The target is a bacterial DUF5615 domain-containing protein: MKIKLDENMPAGLVKVLGNLGHDVVPVPDEGLGGRGDLEIWEAAQRVGRFLITQDLDFSDVYRYKPGTHNGIMVVRLRSPGRLALLEKVREIFQTEDTSKWRGSFIVLTDRKIRIRTPQAANAEN

The starting binder is an antibody Fv: VH: QVQLLQSGAELVRPGASVTLSCKASGYTFTSLFMHWVKQTPVRGLDWIGAFFPLTDDTASNQKVKGRAILTADKSSSTAYMELRSLTSEDSAVYYCTRGLAPFSFDVWGTGTTVTVSS VL: DVLMTQTPLSLPVSLGGQASISCRSSQSLLDYDDNDYLEWYLQKPGQSPKLLIYKVSNRFSGVPDRFSGSGSGTDFTLKISRVETEDLGVYYCFQRYGDYATFGGGTKLEIK

This is the structural model for those sequences.
Amino acid sequence: MKIKLDENMPAGLVKVLGNLGHDVVPVPDEGLGGRGDLEIWEAAQRVGRFLITQDLDFSDVYRYKPGTHNGIMVVRLRSPGRLALLEKVREIFQTEDTSKWRGSFIVLTDRKIRIRTPQAANAEN
Amino acid sequence: QVQLLQSGAELVRPGASVTLSCKASGYTFTSLFMHWVKQTPVRGLDWIGAFFPLTDDTASNQKVKGRAILTADKSSSTAYMELRSLTSEDSAVYYCTRGLAPFSFDVWGTGTTVTVSS
Amino acid sequence: DVLMTQTPLSLPVSLGGQASISCRSSQSLLDYDDNDYLEWYLQKPGQSPKLLIYKVSNRFSGVPDRFSGSGSGTDFTLKISRVETEDLGVYYCFQRYGDYATFGGGTKLEIK
Repeated sequence: MKIKLDENMPAGLVKVLGNLGHDVVPVPDEGLGGRGDLEIWEAAQRVGRFLITQDLDFSDVYRYKPGTHNGIMVVRLRSPGRLALLEKVREIFQTEDTSKWRGSFIVLTDRKIRIRTPQAANAEN
Repeated sequence: QVQLLQSGAELVRPGASVTLSCKASGYTFTSLFMHWVKQTPVRGLDWIGAFFPLTDDTASNQKVKGRAILTADKSSSTAYMELRSLTSEDSAVYYCTRGLAPFSFDVWGTGTTVTVSS
Repeated sequence: DVLMTQTPLSLPVSLGGQASISCRSSQSLLDYDDNDYLEWYLQKPGQSPKLLIYKVSNRFSGVPDRFSGSGSGTDFTLKISRVETEDLGVYYCFQRYGDYATFGGGTKLEIK
């Protein structure tokens, strides 16, 4: 899967998710460091990448409706840190079937993953 | 069979450094975090720090910040902890232990006794 | 730093009796899903520590059901029913917070 990491995600995830077979690009490598949330979102959409972020400004599912984008995961740990984020994201990518994540709105917390897929969102309409 | 084999006892002088080793077997060394824990009779168990062999990312508690250096040799599946500027308060048993979610520490090494004496 | 305070420091019990060990954190351990990350470890004499309980109340593989954990937020309890000689040792509560972790000071379980 093609993935873009927001700058608030640890850089080690490029190696971790790459080792799991994903094509991962961080925001600084594309010259987007220090850019606003809208610019980062639009850059990920232009290249067809799934976005991983901690930014709660992306947490509104009605604004980021499944099926209208290339997918997003908002990571919400109670006490985030570089190692905690590496461990949690690696664990979830190893244990979940990620083949259905494209176009989805996902919230990852310490113990749970909540996935809103394009199919489920369409049924709600 | 997962095992963590720790190096033998160390006798060192105050102000010196010591490097402890922990050889992992029975799993993919780079796949999991390695932790170090100190034990003394008075204070019990104290978490020292963690190291992720795949990325070289590390964290350590504030009491040992700058004195504890966590590293690994991936080719030999061996984790290392270097403790610098030793004092008598560093005399302890030191454990390595493996982190496997959802657990924090599922497998422990046998411990290495460090004695700091003048 | 999250401080973990255990009581009592020493707990004498009769064989077959019940033991109760308290652990208090200086901060709430609840995550965004109202769950706690609190573990209990046992170190028997001459052995390395071993995991007993994870996520407050879940027994690790091979741990007898006479061990039970409970609590939430800042206050946690480990209970041991029908204490046996193999239960003797030092019990530690444990938590993780961000990239850091702390143990409680330990509780020594011993026979009266």

Numbering runs sequentially along each chain. Binder residues are marked heavy or light, and all others belong to the target.

The heavy chain faces a helical surface where hydrophobic Val16, Leu83 and Leu86 lie among charged Arg82, Glu87, Arg90 and Glu91. The light chain follows the stretch from Arg76 to Ala84 and the loop from Thr109 to Lys112. Every complex here is a computer model, so contacts and binding outcomes are predicted rather than measured. Each mutant is built on the best design so far, called the reference, and compared with it.

## Heavy 58 and 101

Heavy Thr58 in CDR-H2 grazes Leu83, and heavy Ala101 in CDR-H3 rests against Glu91. How does heavy T58S + A101S compare with the starting design?

It probably outperforms it, and becomes the reference. Heavy Ser58 hydrogen-bonds to Arg82 through its backbone, and heavy Ser101 hydrogen-bonds to Glu91. A hydroxyl plausibly suits that carboxylate better than a methyl does, though neither change is tested alone.

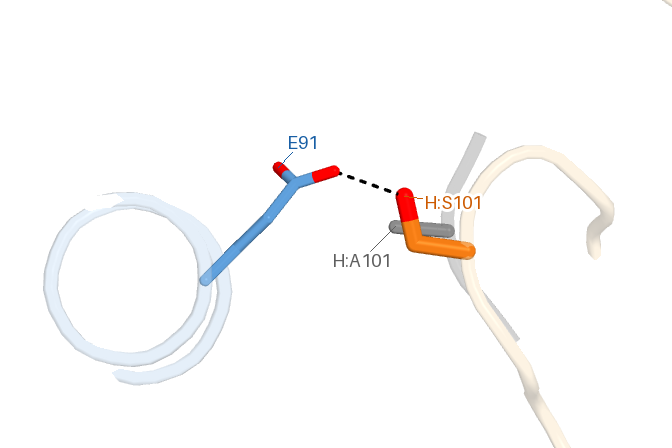
Heavy A101S beside Glu91, with the old side chain gray, the new one orange and the target's residues blue. The close-ups each come from a single predicted structure, whose polar contacts are dashed; some don't hold up in repeat predictions, and the text doesn't count them.

## Heavy 50 and 55, light 28

In CDR-H2, heavy Ala50 brushes Leu83 and heavy Thr55 sits against Gly12, while light Ser28 in CDR-L1 skims Arg78. What is the effect of heavy A50F + heavy T55L + light S28Q?

Unfavourable: predicted binding suffers badly, and the reference stays. The mutant cannot be placed reliably on the target, so crowding by the larger side chains is only a guess.

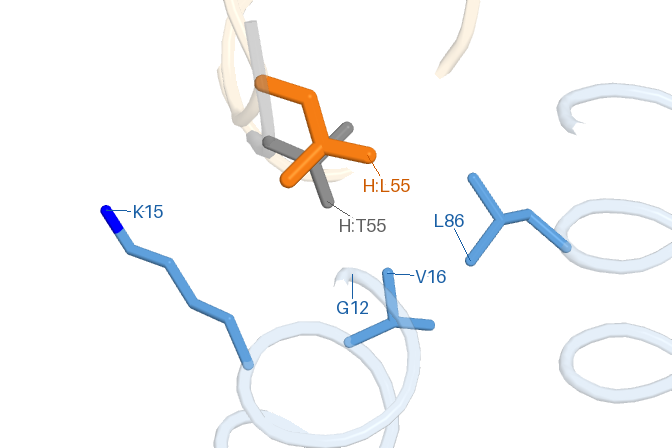
Heavy T55L with Gly12, Lys15, Val16 and Leu86.

## Heavy 58, light 33 and 99

Heavy Ser58 bonds to Arg82. Light Asp33 in CDR-L1 hydrogen-bonds to Thr109 and forms a salt bridge with Arg114, and light Asp99 in CDR-L3 hydrogen-bonds to the backbone of Arg82, Leu83 and Ala84. Is heavy S58Y + light D33Q + light D99L affinity-enhancing, affinity-reducing or neutral?

It is predicted to be strongly affinity-reducing and is dropped. No dependable complex emerges, but losing two well-connected carboxylates is a plausible cause.

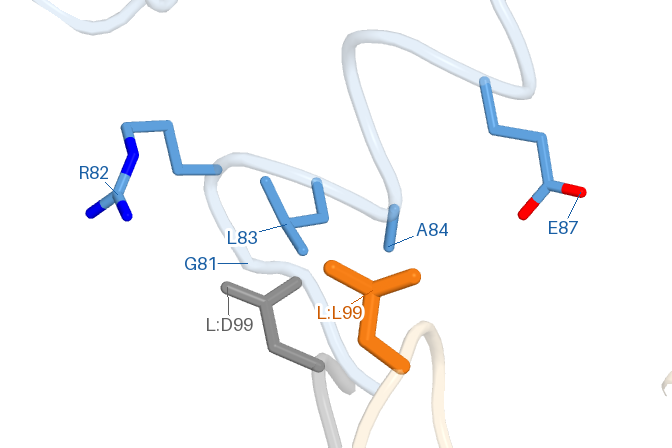
Light D99L laid onto the reference pose, near Gly81, Arg82, Leu83 and Ala84.

## Heavy 57, light 33 and 98

Heavy Asp57 in CDR-H2 pairs with Arg82, light Asp33 pairs with Arg114, and light Gly98 in CDR-L3 bonds backbone to backbone with Ser79. Does binding drop with heavy D57Y + light D33Q + light G98V?

Yes, predicted binding drops steeply, and the reference stands. There is no trustworthy structure to inspect. Both salt bridges are presumably lost, and valine may resist a backbone shape that glycine allows.

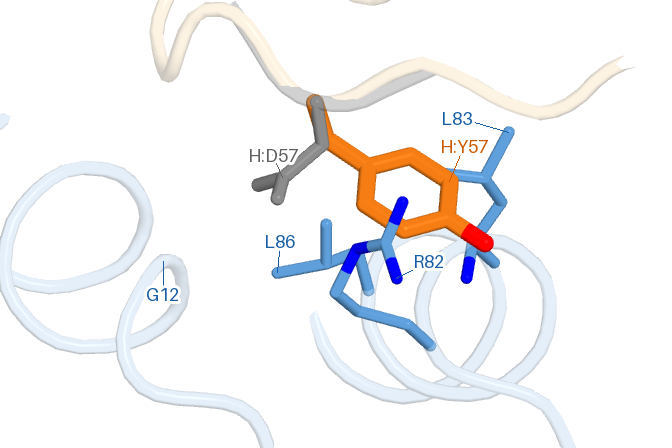
Heavy D57Y laid onto the reference pose, near Gly12, Arg82, Leu83 and Leu86.

## Proline and tyrosines at the same sites

The same three residues still hold Arg82, Arg114 and Ser79. Is the interaction likely to be reinforced by heavy D57P + light D33Y + light G98Y?

No, it is likely undermined severely, and the changes are discarded. Again the model finds no convincing arrangement. Rings may be poor substitutes for two charges and a flexible glycine, but the blame cannot be divided.

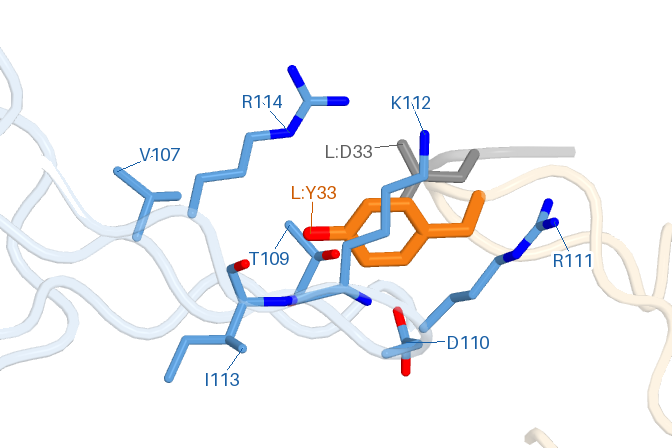
Light D33Y laid onto the reference pose, near Thr109, Asp110, Arg111, Lys112 and Arg114.

## Heavy 31

Heavy Ser31 in CDR-H1 meets Arg90 through a backbone hydrogen bond. Suppose a colleague expects heavy S31W to bind more poorly: do you agree?

The prediction is that it binds far more strongly, and it becomes the reference. Heavy Trp31 keeps the backbone bond and spreads over Val16, Asn19, Leu20, Arg90 and Gln94. Covering this partly hydrophobic helical patch probably explains the gain, which comes even though light Gly98 loses its backbone-to-backbone bond with Ser79.

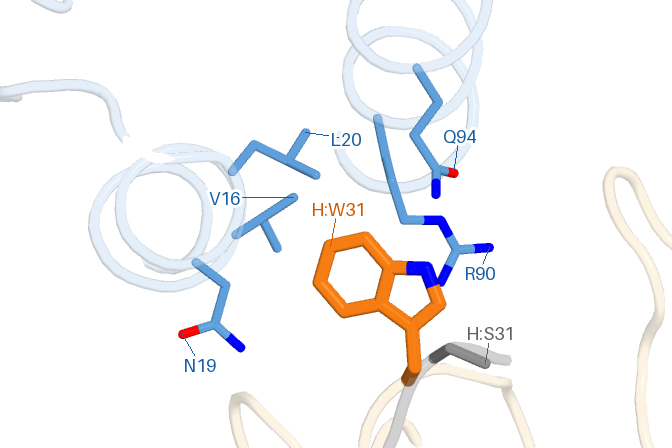
Heavy S31W with Val16, Asn19, Leu20, Arg90 and Gln94.

## Heavy 33

Heavy Phe33 in CDR-H1 lies against Leu83 and Glu87. How does heavy F33R compare with the reference?

It probably underperforms by a wide margin and is not kept. Heavy Arg33 still touches Leu83 and forms a salt bridge with Glu87. The light chain gains hydrogen bonds, while heavy Trp31 loses Gln94. These contacts hardly explain so large a fall. Perhaps stripping water from a charge beside Leu83 costs more than the salt bridge repays.

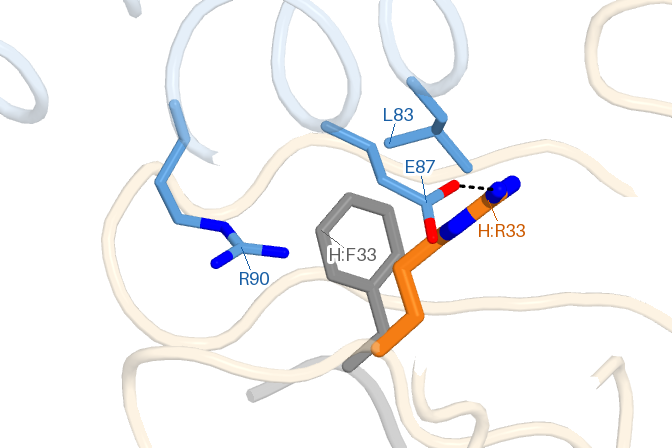
Heavy F33R with Leu83, Glu87 and Arg90.

## Heavy 58 and 59, light 99

Heavy Ser58 bonds to Arg82, heavy Ala59 touches Leu83, and light Asp99 holds the backbone from Arg82 to Ala84. What does heavy S58E + heavy A59M + light D99S do to binding?

The predicted effect is very unfavourable, so the reference remains. The new contacts are uncertain. Light Asp99 appears to cap the start of a helix, where exposed amides favour a negative charge, and serine may do this poorly. The heavy changes could also contribute.

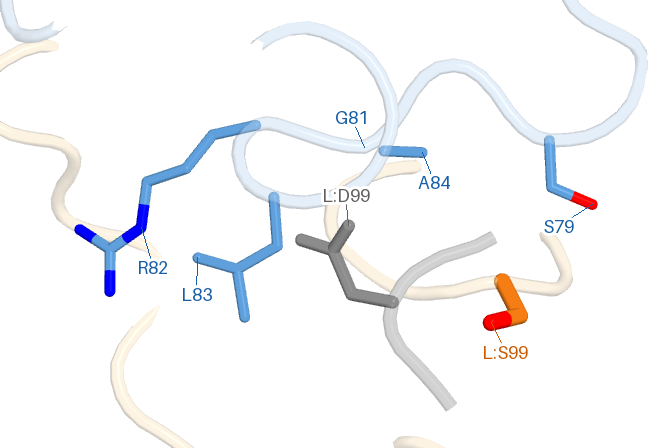
Light D99S with Ser79, Gly81, Arg82, Leu83 and Ala84.

## Heavy 58 and light 96

Heavy Ser58 has its backbone bond to Arg82, and light Arg96 in CDR-L3 only just reaches Glu87. Does heavy S58P + light R96H enhance affinity, reduce it or leave it alone?

It greatly reduces predicted affinity and is set aside, with no reliable bound model. Proline may distort CDR-H2, or histidine may give up a useful attraction to Glu87.

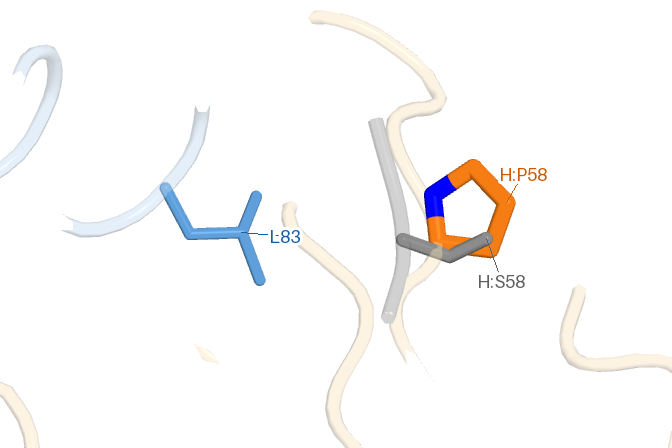
Heavy S58P laid onto the reference pose, beside Leu83.

## Heavy 54

Heavy Leu54 in CDR-H2 leans on Lys15 and Val16. Does binding drop with heavy L54F?

No, predicted binding holds steady, and leucine stays. Heavy Phe54 keeps both neighbours, reaches Asn19 and adds a backbone hydrogen bond to Lys15. The site seems to accept either hydrophobic side chain, and extra contacts need not bring a gain.

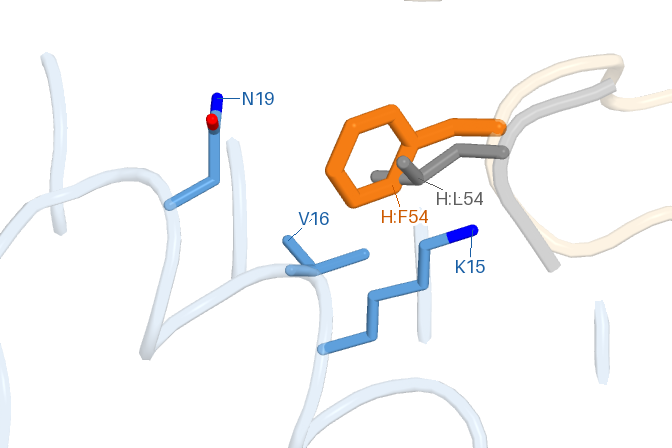
Heavy L54F with Lys15, Val16 and Asn19.

## Heavy 33, light 34 and 55

Heavy Phe33 contacts Leu83 and Glu87, light Asp34 in CDR-L1 grazes Arg111, and light Lys55 in CDR-L2 has no lasting target partner. Is heavy F33L + light D34G + light K55Y likely to reinforce the interaction?

Yes, it is likely reinforced, and all three changes enter the reference. Heavy Leu33 keeps the same neighbours, light Gly34 makes no stable contact, and light Tyr55 lies against Arg111. Light Asp33 gains a bond to the Arg111 backbone, and light Gly98 regains its bond to the Ser79 backbone. Replacing a positive charge near Arg111 with a ring may help, but no change is isolated.

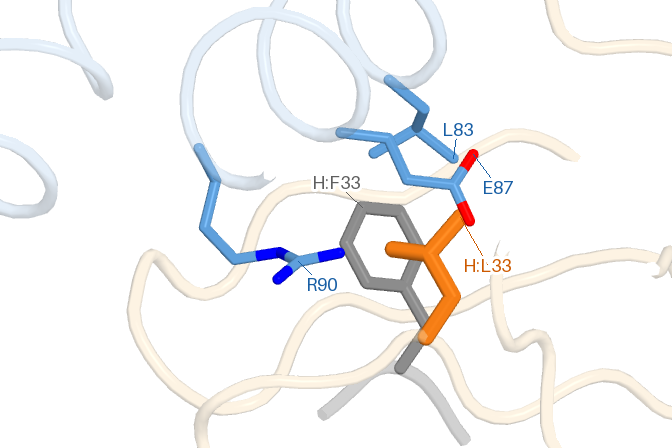
Heavy F33L with Leu83, Glu87 and Arg90.

## Light 99

Light Asp99 nestles against Gly81 and bonds to the backbone of the next three residues. Is our colleague justified in expecting light D99F to bind more poorly?

Yes, predicted binding is far weaker, and aspartate stays. Although no credible complex results, this single change isolates the position. Phenylalanine's side chain cannot accept those hydrogen bonds and may be too bulky, which supports the helix-cap reading.

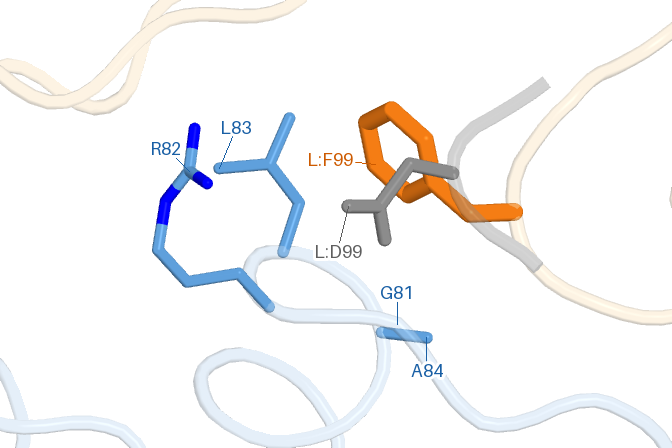
Light D99F laid onto the reference pose, near Gly81, Arg82, Leu83 and Ala84.

## Heavy 58, light 55 and 99

Heavy Ser58 now only brushes Arg82 and Leu83, light Tyr55 touches Arg111, and light Asp99 bonds to the start of the helix. How does heavy S58D + light Y55D + light D99I compare?

It probably falls far short of the reference and is dropped. Heavy Asp58 skims Leu83 and light Asp55 forms a salt bridge with Arg111, but light Ile99 has no steady hold on the target. The missing cap likely outweighs any benefit from the new charge pair.

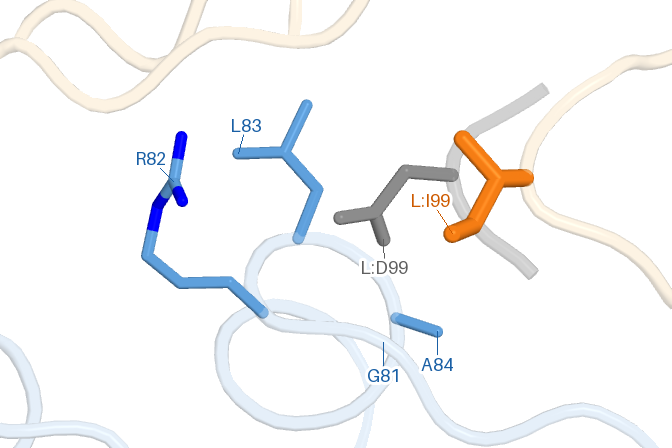
Light D99I with Gly81, Arg82, Leu83 and Ala84.

## Heavy 58 and light 97

Heavy Ser58 sits loosely by Arg82 and Leu83, and light Tyr97 in CDR-L3 rests on Ser79. What is the effect of heavy S58T + light Y97Q?

Neutral: predicted binding is essentially unaltered, and the reference is retained. Heavy Thr58 makes a backbone bond to Arg82 and light Gln97 still meets Ser79, so the ring seems dispensable. Since restoring threonine shows no evident cost here, the first mutant's gain may owe more to heavy Ser101.

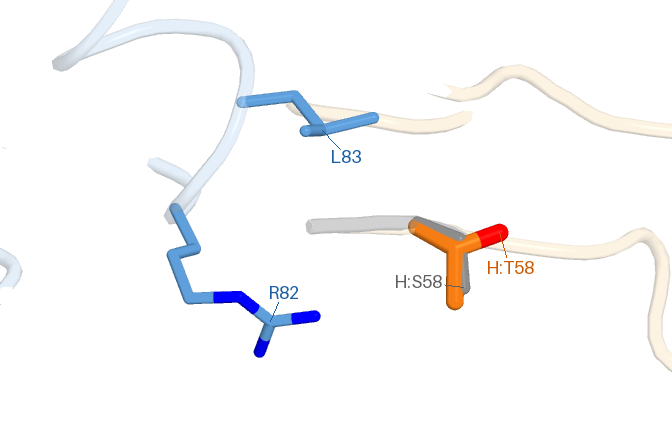
Heavy S58T with Arg82 and Leu83.

## Heavy 33, light 30 and 55

Heavy Leu33 touches Leu83 and Glu87, light Leu30 in CDR-L1 grazes Arg78, and light Tyr55 meets Arg111. Is heavy L33K + light L30F + light Y55E affinity-enhancing, affinity-reducing or neutral?

It is computed to be sharply affinity-reducing and is not adopted. Yet heavy Lys33 forms a salt bridge with Glu87, light Glu55 forms another with Arg111, and the light Phe30 backbone bonds to Arg78. As with arginine at heavy 33, burying a charge beside Leu83 may be costly, though the other changes could share responsibility.

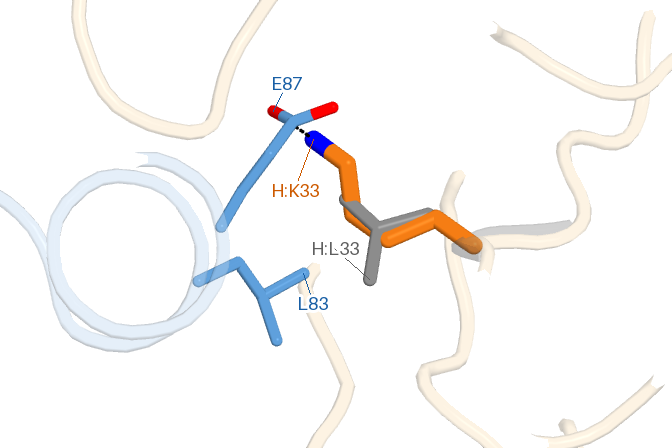
Heavy L33K with Leu83 and Glu87.

## What this target wants

The best design, predicted to bind far better than the start, carries heavy S31W + F33L + T58S + A101S and light D34G + K55Y: VH: QVQLLQSGAELVRPGASVTLSCKASGYTFTWLLMHWVKQTPVRGLDWIGAFFPLTDDSASNQKVKGRAILTADKSSSTAYMELRSLTSEDSAVYYCTRGLSPFSFDVWGTGTTVTVSS VL: DVLMTQTPLSLPVSLGGQASISCRSSQSLLDYDGNDYLEWYLQKPGQSPKLLIYYVSNRFSGVPDRFSGSGSGTDFTLKISRVETEDLGVYYCFQRYGDYATFGGGTKLEIK

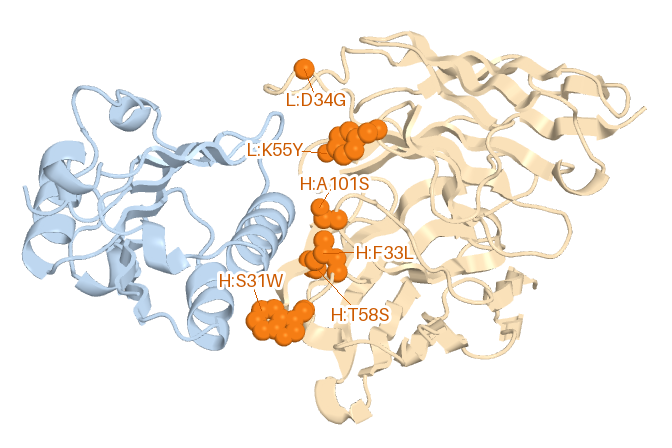
The final complex, with the target pale blue, the binder pale orange and the side chains that differ from the start as orange spheres.

The predictions most clearly favour tryptophan at heavy 31, covering the patch around Val16 and Leu20, and aspartate at light 99, meeting the backbone from Arg82 to Ala84. They also favour an uncharged hydrophobic residue, leucine or phenylalanine, at heavy 33.

With less certainty, because the changes come in groups, they favour serine at heavy 101 facing Glu91, tyrosine at light 55 against Arg111, glycine at light 98 beside Ser79, and aspartates at heavy 57 and light 33 for Arg82 and Arg114. Heavy 54 accepts leucine or phenylalanine, heavy 58 serine or threonine, and light 97 tyrosine or glutamine.

The predictions argue against replacing the anchoring aspartates or putting a positive charge at heavy 33, even when that charge makes a new salt bridge in the model.